Side-chain replacements in a minibinder against a UBC core domain-containing protein

The target is a UBC core domain-containing protein from Agaricomycetes.

Target sequence: MASIAARRLGKELKEIHSEGCPVGINLVKADDFETWWFTIEVMGESEYKGEVYTLQFRFDGQYPISSPAVQFVITDGRQAPIHPHVYSNGHICASILGNEWSPVLSVTAVCVTLQSMLASCKKKERPADNDRYVRHAPDNPKKTQFHYDDDTV

Starting binder sequence: SLEAQRVLRKLREFPKFLKWLLELKAEGVVITPETIKAMRELLQAVEDEGGAVTEPDDVRKYRGYTAEIKDLIERAAAN

This is the structural model for those sequences.
Amino acid sequence: MASIAARRLGKELKEIHSEGCPVGINLVKADDFETWWFTIEVMGESEYKGEVYTLQFRFDGQYPISSPAVQFVITDGRQAPIHPHVYSNGHICASILGNEWSPVLSVTAVCVTLQSMLASCKKKERPADNDRYVRHAPDNPKKTQFHYDDDTV
Amino acid sequence: SLEAQRVLRKLREFPKFLKWLLELKAEGVVITPETIKAMRELLQAVEDEGGAVTEPDDVRKYRGYTAEIKDLIERAAAN
């Protein structure tokens, strides 16, 4: 029988197909229940106007109790946005991906939150520890314990 | 406080997910012991932050939410 993760991801995919994605969010590929790809584009005036970025979502068997592993794609000429909470390897320091994850959130809700994070940025720069982090980072960003407590709630 | 609001928000949303799990159980989906353990651990993690909830009205909400969540988890675990 289908797992809880499969039932939830099937439900989310059905909703995306029937209702569409939020403005600026597009589903790129969701051929299985292991890895999905979306693009995000900040709409309106921002430091990211006209820029489109690709997110990869990876799900484990405890989804949605467990959070998805989410990162920007940096292959095939794609780059992670330059942002104080986005590392050049595509890893993302955002509380919604860690301690603020909730099983009632959805893949598209995460996309909107990350879109809003980009929209609110006034100065494009990498995290101060970017080079050190990227040199030693695990492949799966969920294995990193990001310290992110200021202005997160 | 900000911590109290965060705790209460997590507790308010948790029953919604558990009710969806009970719908799945009614449809024949097996809720494994591992899933039940994960739900108990999630509740425990939120309760570990419960000391932040100190205002009388918020304490009443906290107790109501946690009681509801515990009941829903036991219903999900039951045969």

Every structure and binding outcome here is predicted by computation, and none has been measured.

(1) The starting design, our initial running best, receives R to M at position 6 and K to S at position 16, both in helix 1. R6 lies against target E100 and forms a salt bridge with it, while K16 only grazes target V104. The variant looks, in prediction, like neither a better nor a worse binder, and is set aside. M6 hardly reaches E100 and S16 still grazes V104, which suggests that this salt bridge is dispensable.

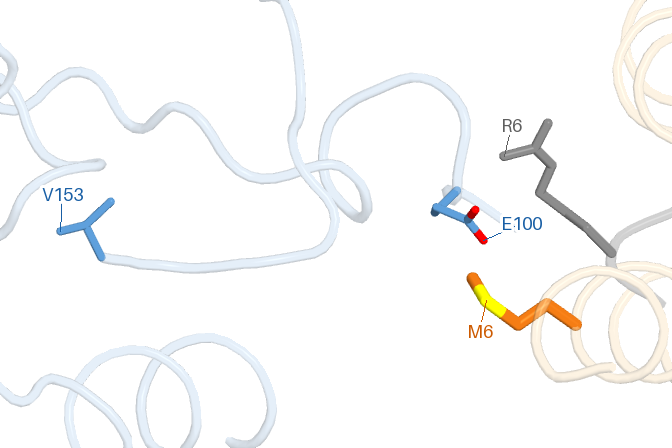
R to M at position 6, with the old side chain in gray, the new one in orange, and target E100 and V153 in blue. Here and below, any dashes link polar atoms that lie close in one sampled model; a bond that most other predictions lack is treated as absent in the text.

(2) The replacement is L to Y at position 42, in helix 2, where leucine rests on target P103. Carrying it, the design is predicted to bind far more strongly and becomes the running best. Y42 keeps the proline contact, and an aromatic face may suit that ring better. Elsewhere, binder F14 meets P103, and binder E13 and T35 gain hydrogen bonds to target S102 and Q62, respectively. Packing of T35 on target I4 and binder M39 on target I65 is lost, so the benefit may involve a wider resettling.

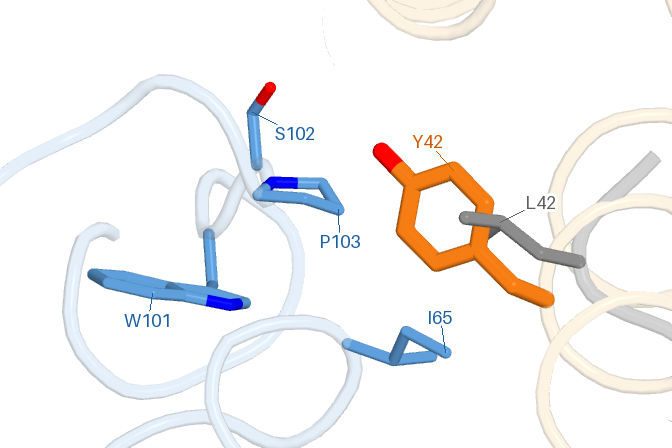
L to Y at position 42, with target I65, W101, S102 and P103.

(3) This variant combines F to M at position 14, in helix 1, with M to Q at position 39, in helix 2. F14 sits against target P103, and M39 brushes target I65. The pair is predicted to reduce affinity sharply and is dropped. No reliable bound arrangement emerges. Losing the aromatic ring beside P103 is a plausible cause, but this variant cannot separate the two replacements.

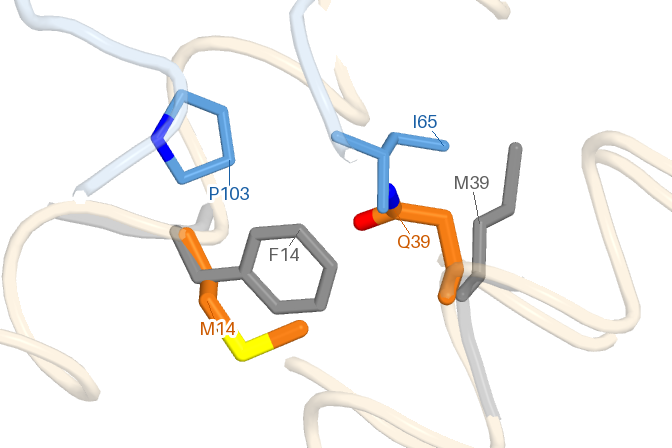
F to M at position 14 and M to Q at position 39, laid onto the earlier design's pose, with target I65 and P103.

(4) Binder F14, which touches target P103, now changes alone: F to L at position 14. If this replacement is made, binding is expected to be poorer, so F14 stays. L14 still touches P103, binder M39 regains target I65, and binder Y42 gains a hydrogen bond to the backbone of target W101. These contacts do not explain the decline, though leucine may cover proline less well than a flat ring does.

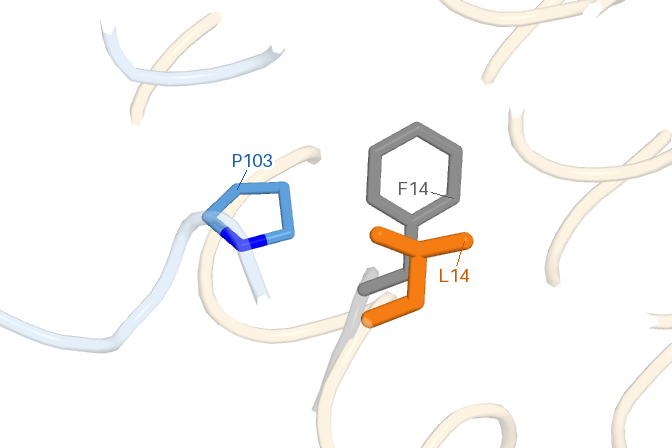
F to L at position 14, with target P103.

(5) E to G at position 13 alters a helix 1 residue that hydrogen-bonds to target S102 and leans on target V104. Modelled binding deteriorates greatly versus the running best, which keeps E13. G13 loses the bond and scarcely meets V104, although binder M39 picks up target I65. The missing side chain probably matters, and glycine may also loosen the helix.

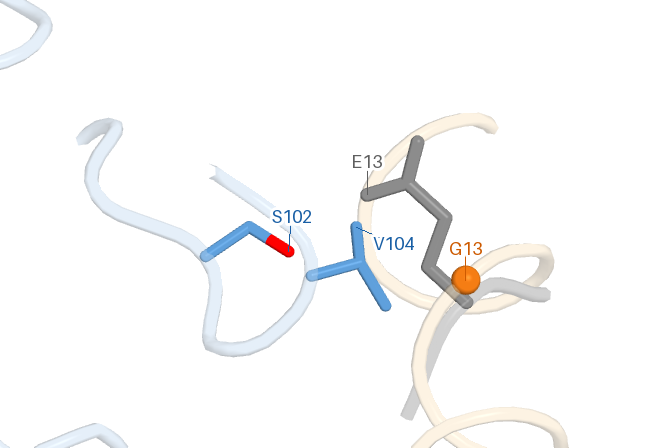
E to G at position 13, with target S102 and V104.

(6) T to N at position 35 alters a helix 2 residue that hydrogen-bonds to target Q62. The variant's computed affinity comes out ahead, making it the running best. N35 keeps a hydrogen bond to Q62, adds a backbone hydrogen bond with it, and settles against target I4. Binder V29 and M39 also engage target R7 and I65, respectively. The short amide seems to have the reach and geometry that this spot favors.

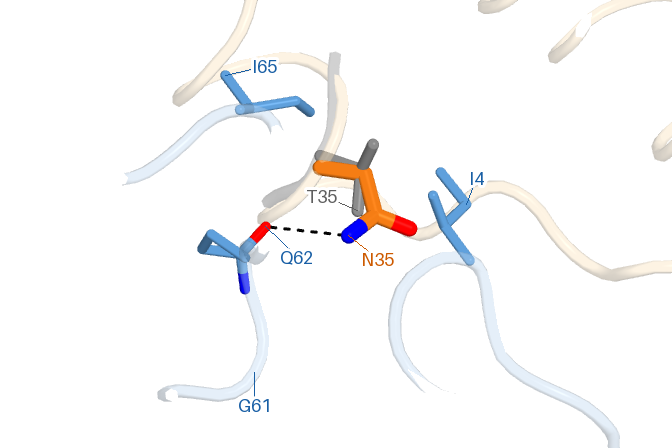
T to N at position 35, with target I4, G61, Q62 and I65.

(7) In helix 1, K to W at position 16 replaces the lysine that skims target V104. The modelled variant looks like a far worse binder than the running best and is discarded. It cannot be placed on the target with confidence, so there are no contacts to interpret. The bulky indole may be hard to accommodate at this edge of the interface.

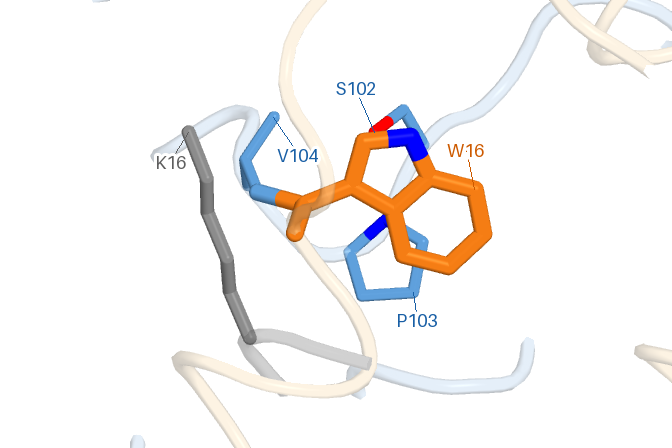
K to W at position 16, with target S102, P103 and V104.

(8) This variant pairs K to L at position 10, in helix 1, with E to R at position 49, in helix 2. K10 hydrogen-bonds to the backbone of target N99 and lies along target E100, while E49 just reaches N99. Carrying both replacements, the design is predicted to bind more strongly and becomes the running best. L10 stays against E100, and R49 rests on N99, bonds to its backbone and forms a salt bridge with E100. Binder Y42 gains a hydrogen bond to the backbone of target W101, though binder E3 now sits near the like-charged E100. Reversing a negative charge near that glutamate plausibly helps, but neither replacement can be credited alone.

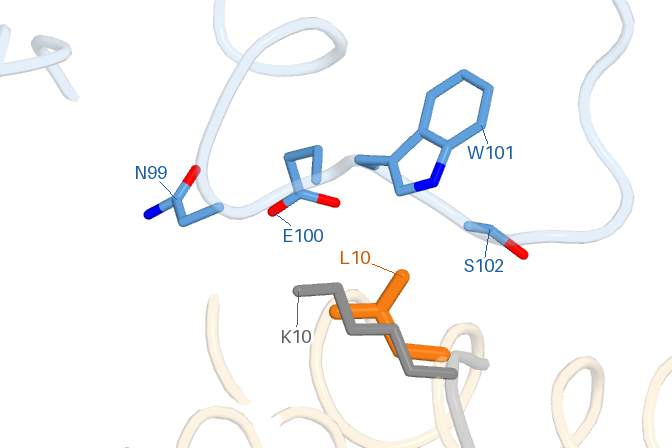
K to L at position 10, with target N99, E100, W101 and S102.

(9) F to Y at position 14 adds a hydroxyl to the helix 1 ring that contacts target P103. The prediction marks this as strongly affinity-reducing, and F14 is retained. No trustworthy complex results. The hydroxyl may lack room or a polar partner. Together with the leucine result, this suggests that the site prefers a ring that is both aromatic and nonpolar.

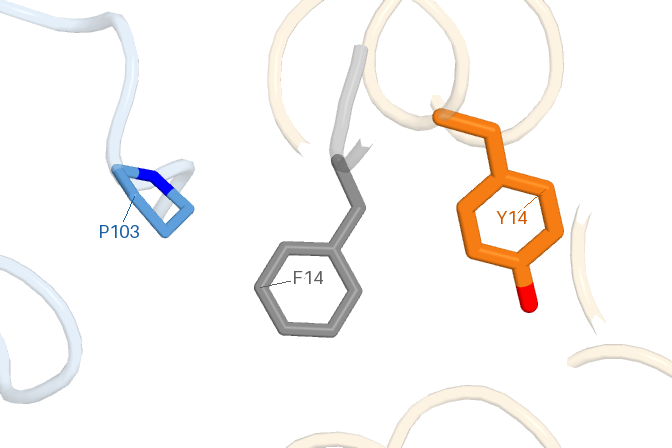
F to Y at position 14, laid onto the earlier design's pose, with target P103.

(10) I to W at position 31 changes a binder loop residue that nestles against target I4. With this replacement, binding is expected to be much poorer, so I31 stays. W31 touches target I4 and I65, binder K16 and F17 gain target V104, and binder W20 gains target P64. However, binder R9 loses its salt bridge to target E100, binder F14 leaves target P103, and F17 leaves I4. The large ring probably shifts the binder, trading useful contacts for less useful ones.

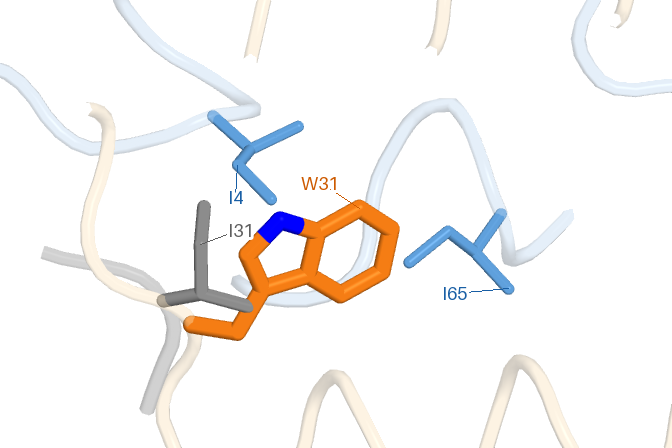
I to W at position 31, with target I4 and I65.

(11) Y to H at position 42 replaces the helix 2 tyrosine that covers target P103 and bonds to the backbone of target W101. Predicted binding deteriorates, and the running best keeps Y42. H42 makes only glancing contact with target I65, W101 and P103, while binder R9 gains a bond to the backbone of target E100 and binder L10 meets target S102. The smaller, more polar ring seems unable to match tyrosine's packing and reach.

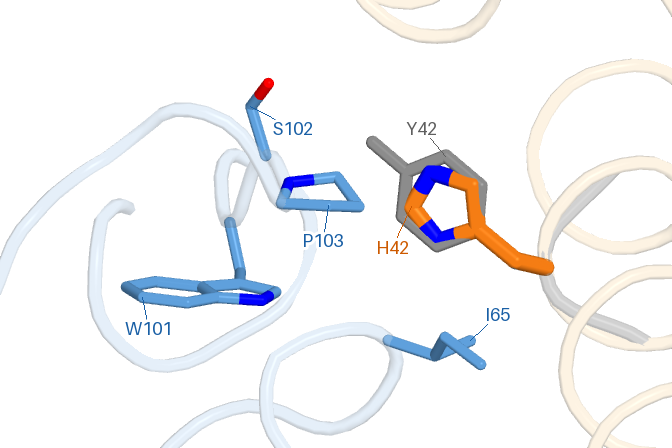
Y to H at position 42, with target I65, W101, S102 and P103.

(12) A to K at position 67 falls in helix 3, where the alanine has no lasting contact with the target. Set against the running best, the computed affinity comes out about even, and the replacement is not kept. K67 finds no steady partner either, presumably because it lies too far from the target.

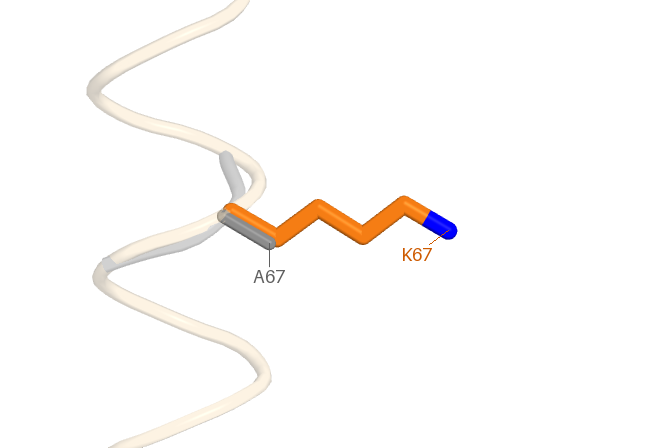
A to K at position 67, with no target residue near enough to draw.

(13) K to I at position 16 returns to the helix 1 lysine that lightly touches target V104. In prediction, the variant looks no better and no worse than the running best, so K16 remains. I16 does sit snugly against V104, but that peripheral contact apparently adds little. The position seems to tolerate small and medium side chains, though not tryptophan.

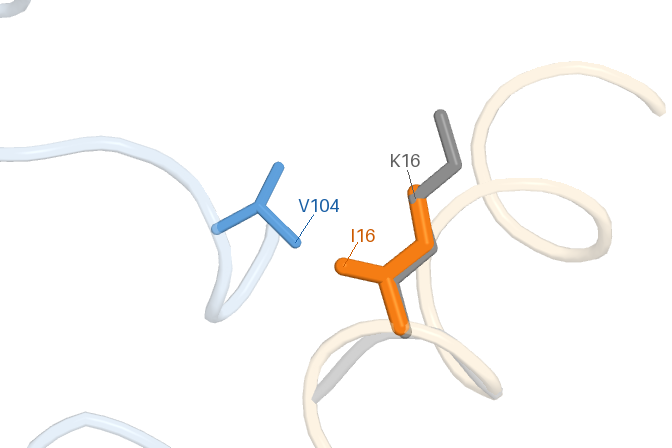
K to I at position 16, with target V104.

(14) This variant joins E to H at position 13, in helix 1, with E to Q at position 34, in helix 2. E13 bonds to target S102 and contacts target V104, while E34 brushes target Q62. Carrying both, the design is predicted to bind far more weakly, and neither is kept. Its placement on the target is uncertain. The glycine result makes position 13 the likelier cause, but a contribution from position 34 cannot be excluded.

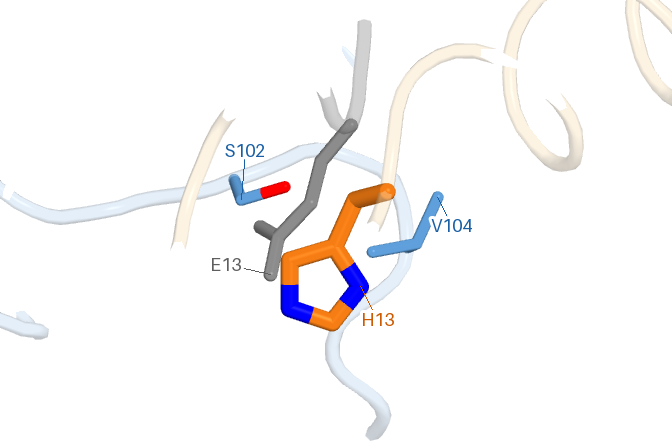
E to H at position 13, with target S102 and V104.

(15) E to M at position 47 changes a helix 2 glutamate that has no consistent target contact. The replacement is computed to be roughly affinity-neutral and is left out. M47 also stays clear of the target, which probably explains why removing this charge matters so little.

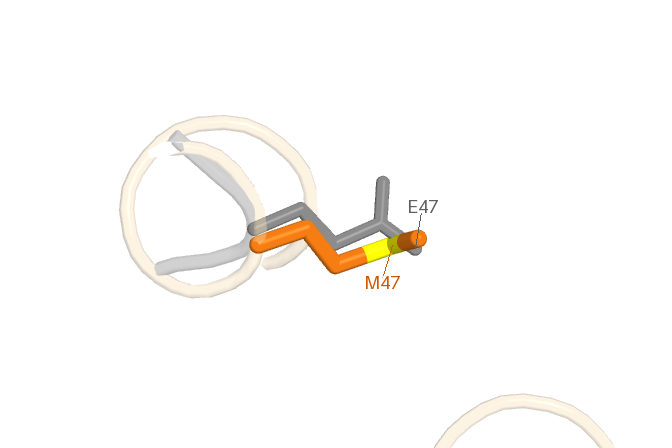
E to M at position 47, with no target residue near enough to draw.

(16) N to Q at position 35 lengthens the helix 2 amide that touches target I4 and hydrogen-bonds to target Q62. If this is done, binding is expected to be far poorer, so N35 stays. Q35 still touches I4 but loses the hydrogen bonding to Q62, and binder F17 slips off I4. The extra methylene probably carries the amide out of register with a partner that both threonine and asparagine can engage.

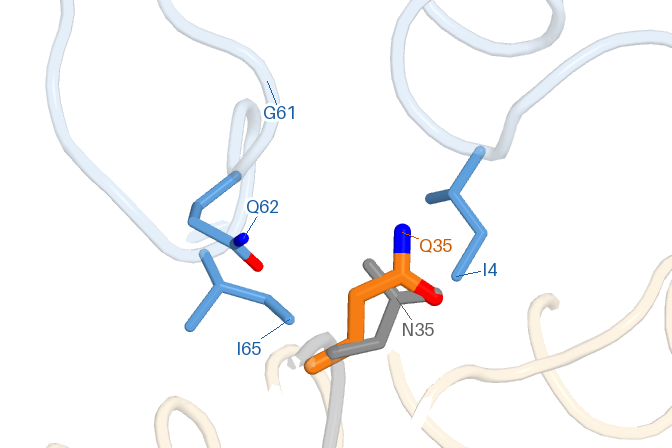
N to Q at position 35, with target I4, G61, Q62 and I65.

(17) M to A at position 39 shortens a helix 2 side chain that rests on target I65. Modelled binding holds about steady, and the running best is unchanged. A39 only grazes I65. Binder F17 and I31 lose target I4, while binder L24 gains it and binder R6 bonds to the backbone of target D150, so the changes may offset one another. This tolerance points toward position 14 as the trouble in variant 3, although glutamine at 39 is untested alone.

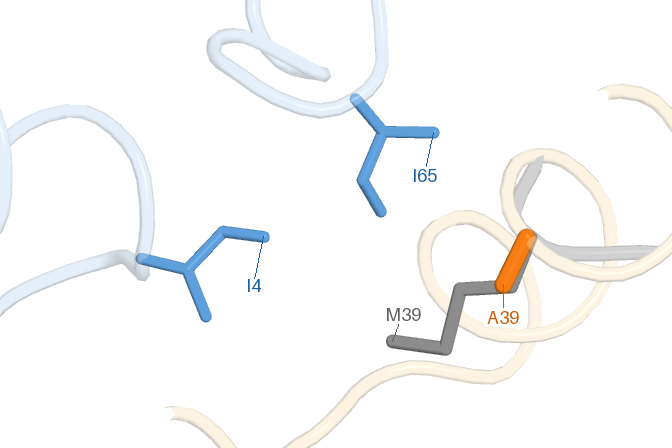
M to A at position 39, with target I4 and I65.

The overall best is variant 8, which is predicted to bind far better than the start and has a confidently modelled interface. It carries K to L at position 10, T to N at position 35, L to Y at position 42 and E to R at position 49.

Final binder sequence: SLEAQRVLRLLREFPKFLKWLLELKAEGVVITPENIKAMREYLQAVEDRGGAVTEPDDVRKYRGYTAEIKDLIERAAAN

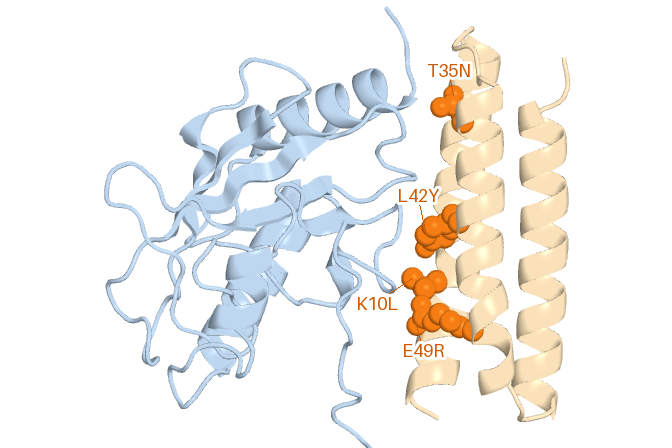
The whole final complex, with the target in pale blue, the binder in pale orange, and side chains that differ from the start as orange spheres.

The predictions favor a binder that meets target P103 with aromatic rings, specifically phenylalanine at 14 and tyrosine at 42, the latter also bonding to the backbone of target W101. Beside them, binder F17 spans target I4, P64, I65 and P103, and the aliphatic binder residues L21 and I31 cover I4. Binder W20, L24, V29 and the salt-bridging E27 surround target R7, though these positions are untested.

Among the polar contacts, the predictions favor glutamate at 13 for target S102 and asparagine at 35 for target Q62. Near target N99 and E100, they favor leucine at 10 together with arginine at 49, alongside the salt bridge from binder R9. The replacements tried at binder positions 6, 47 and 67, and alanine at 39, make little predicted difference. The changes to avoid are tryptophan at 16 or 31, leucine or tyrosine at 14, glycine at 13, histidine at 42 and the longer amide at 35.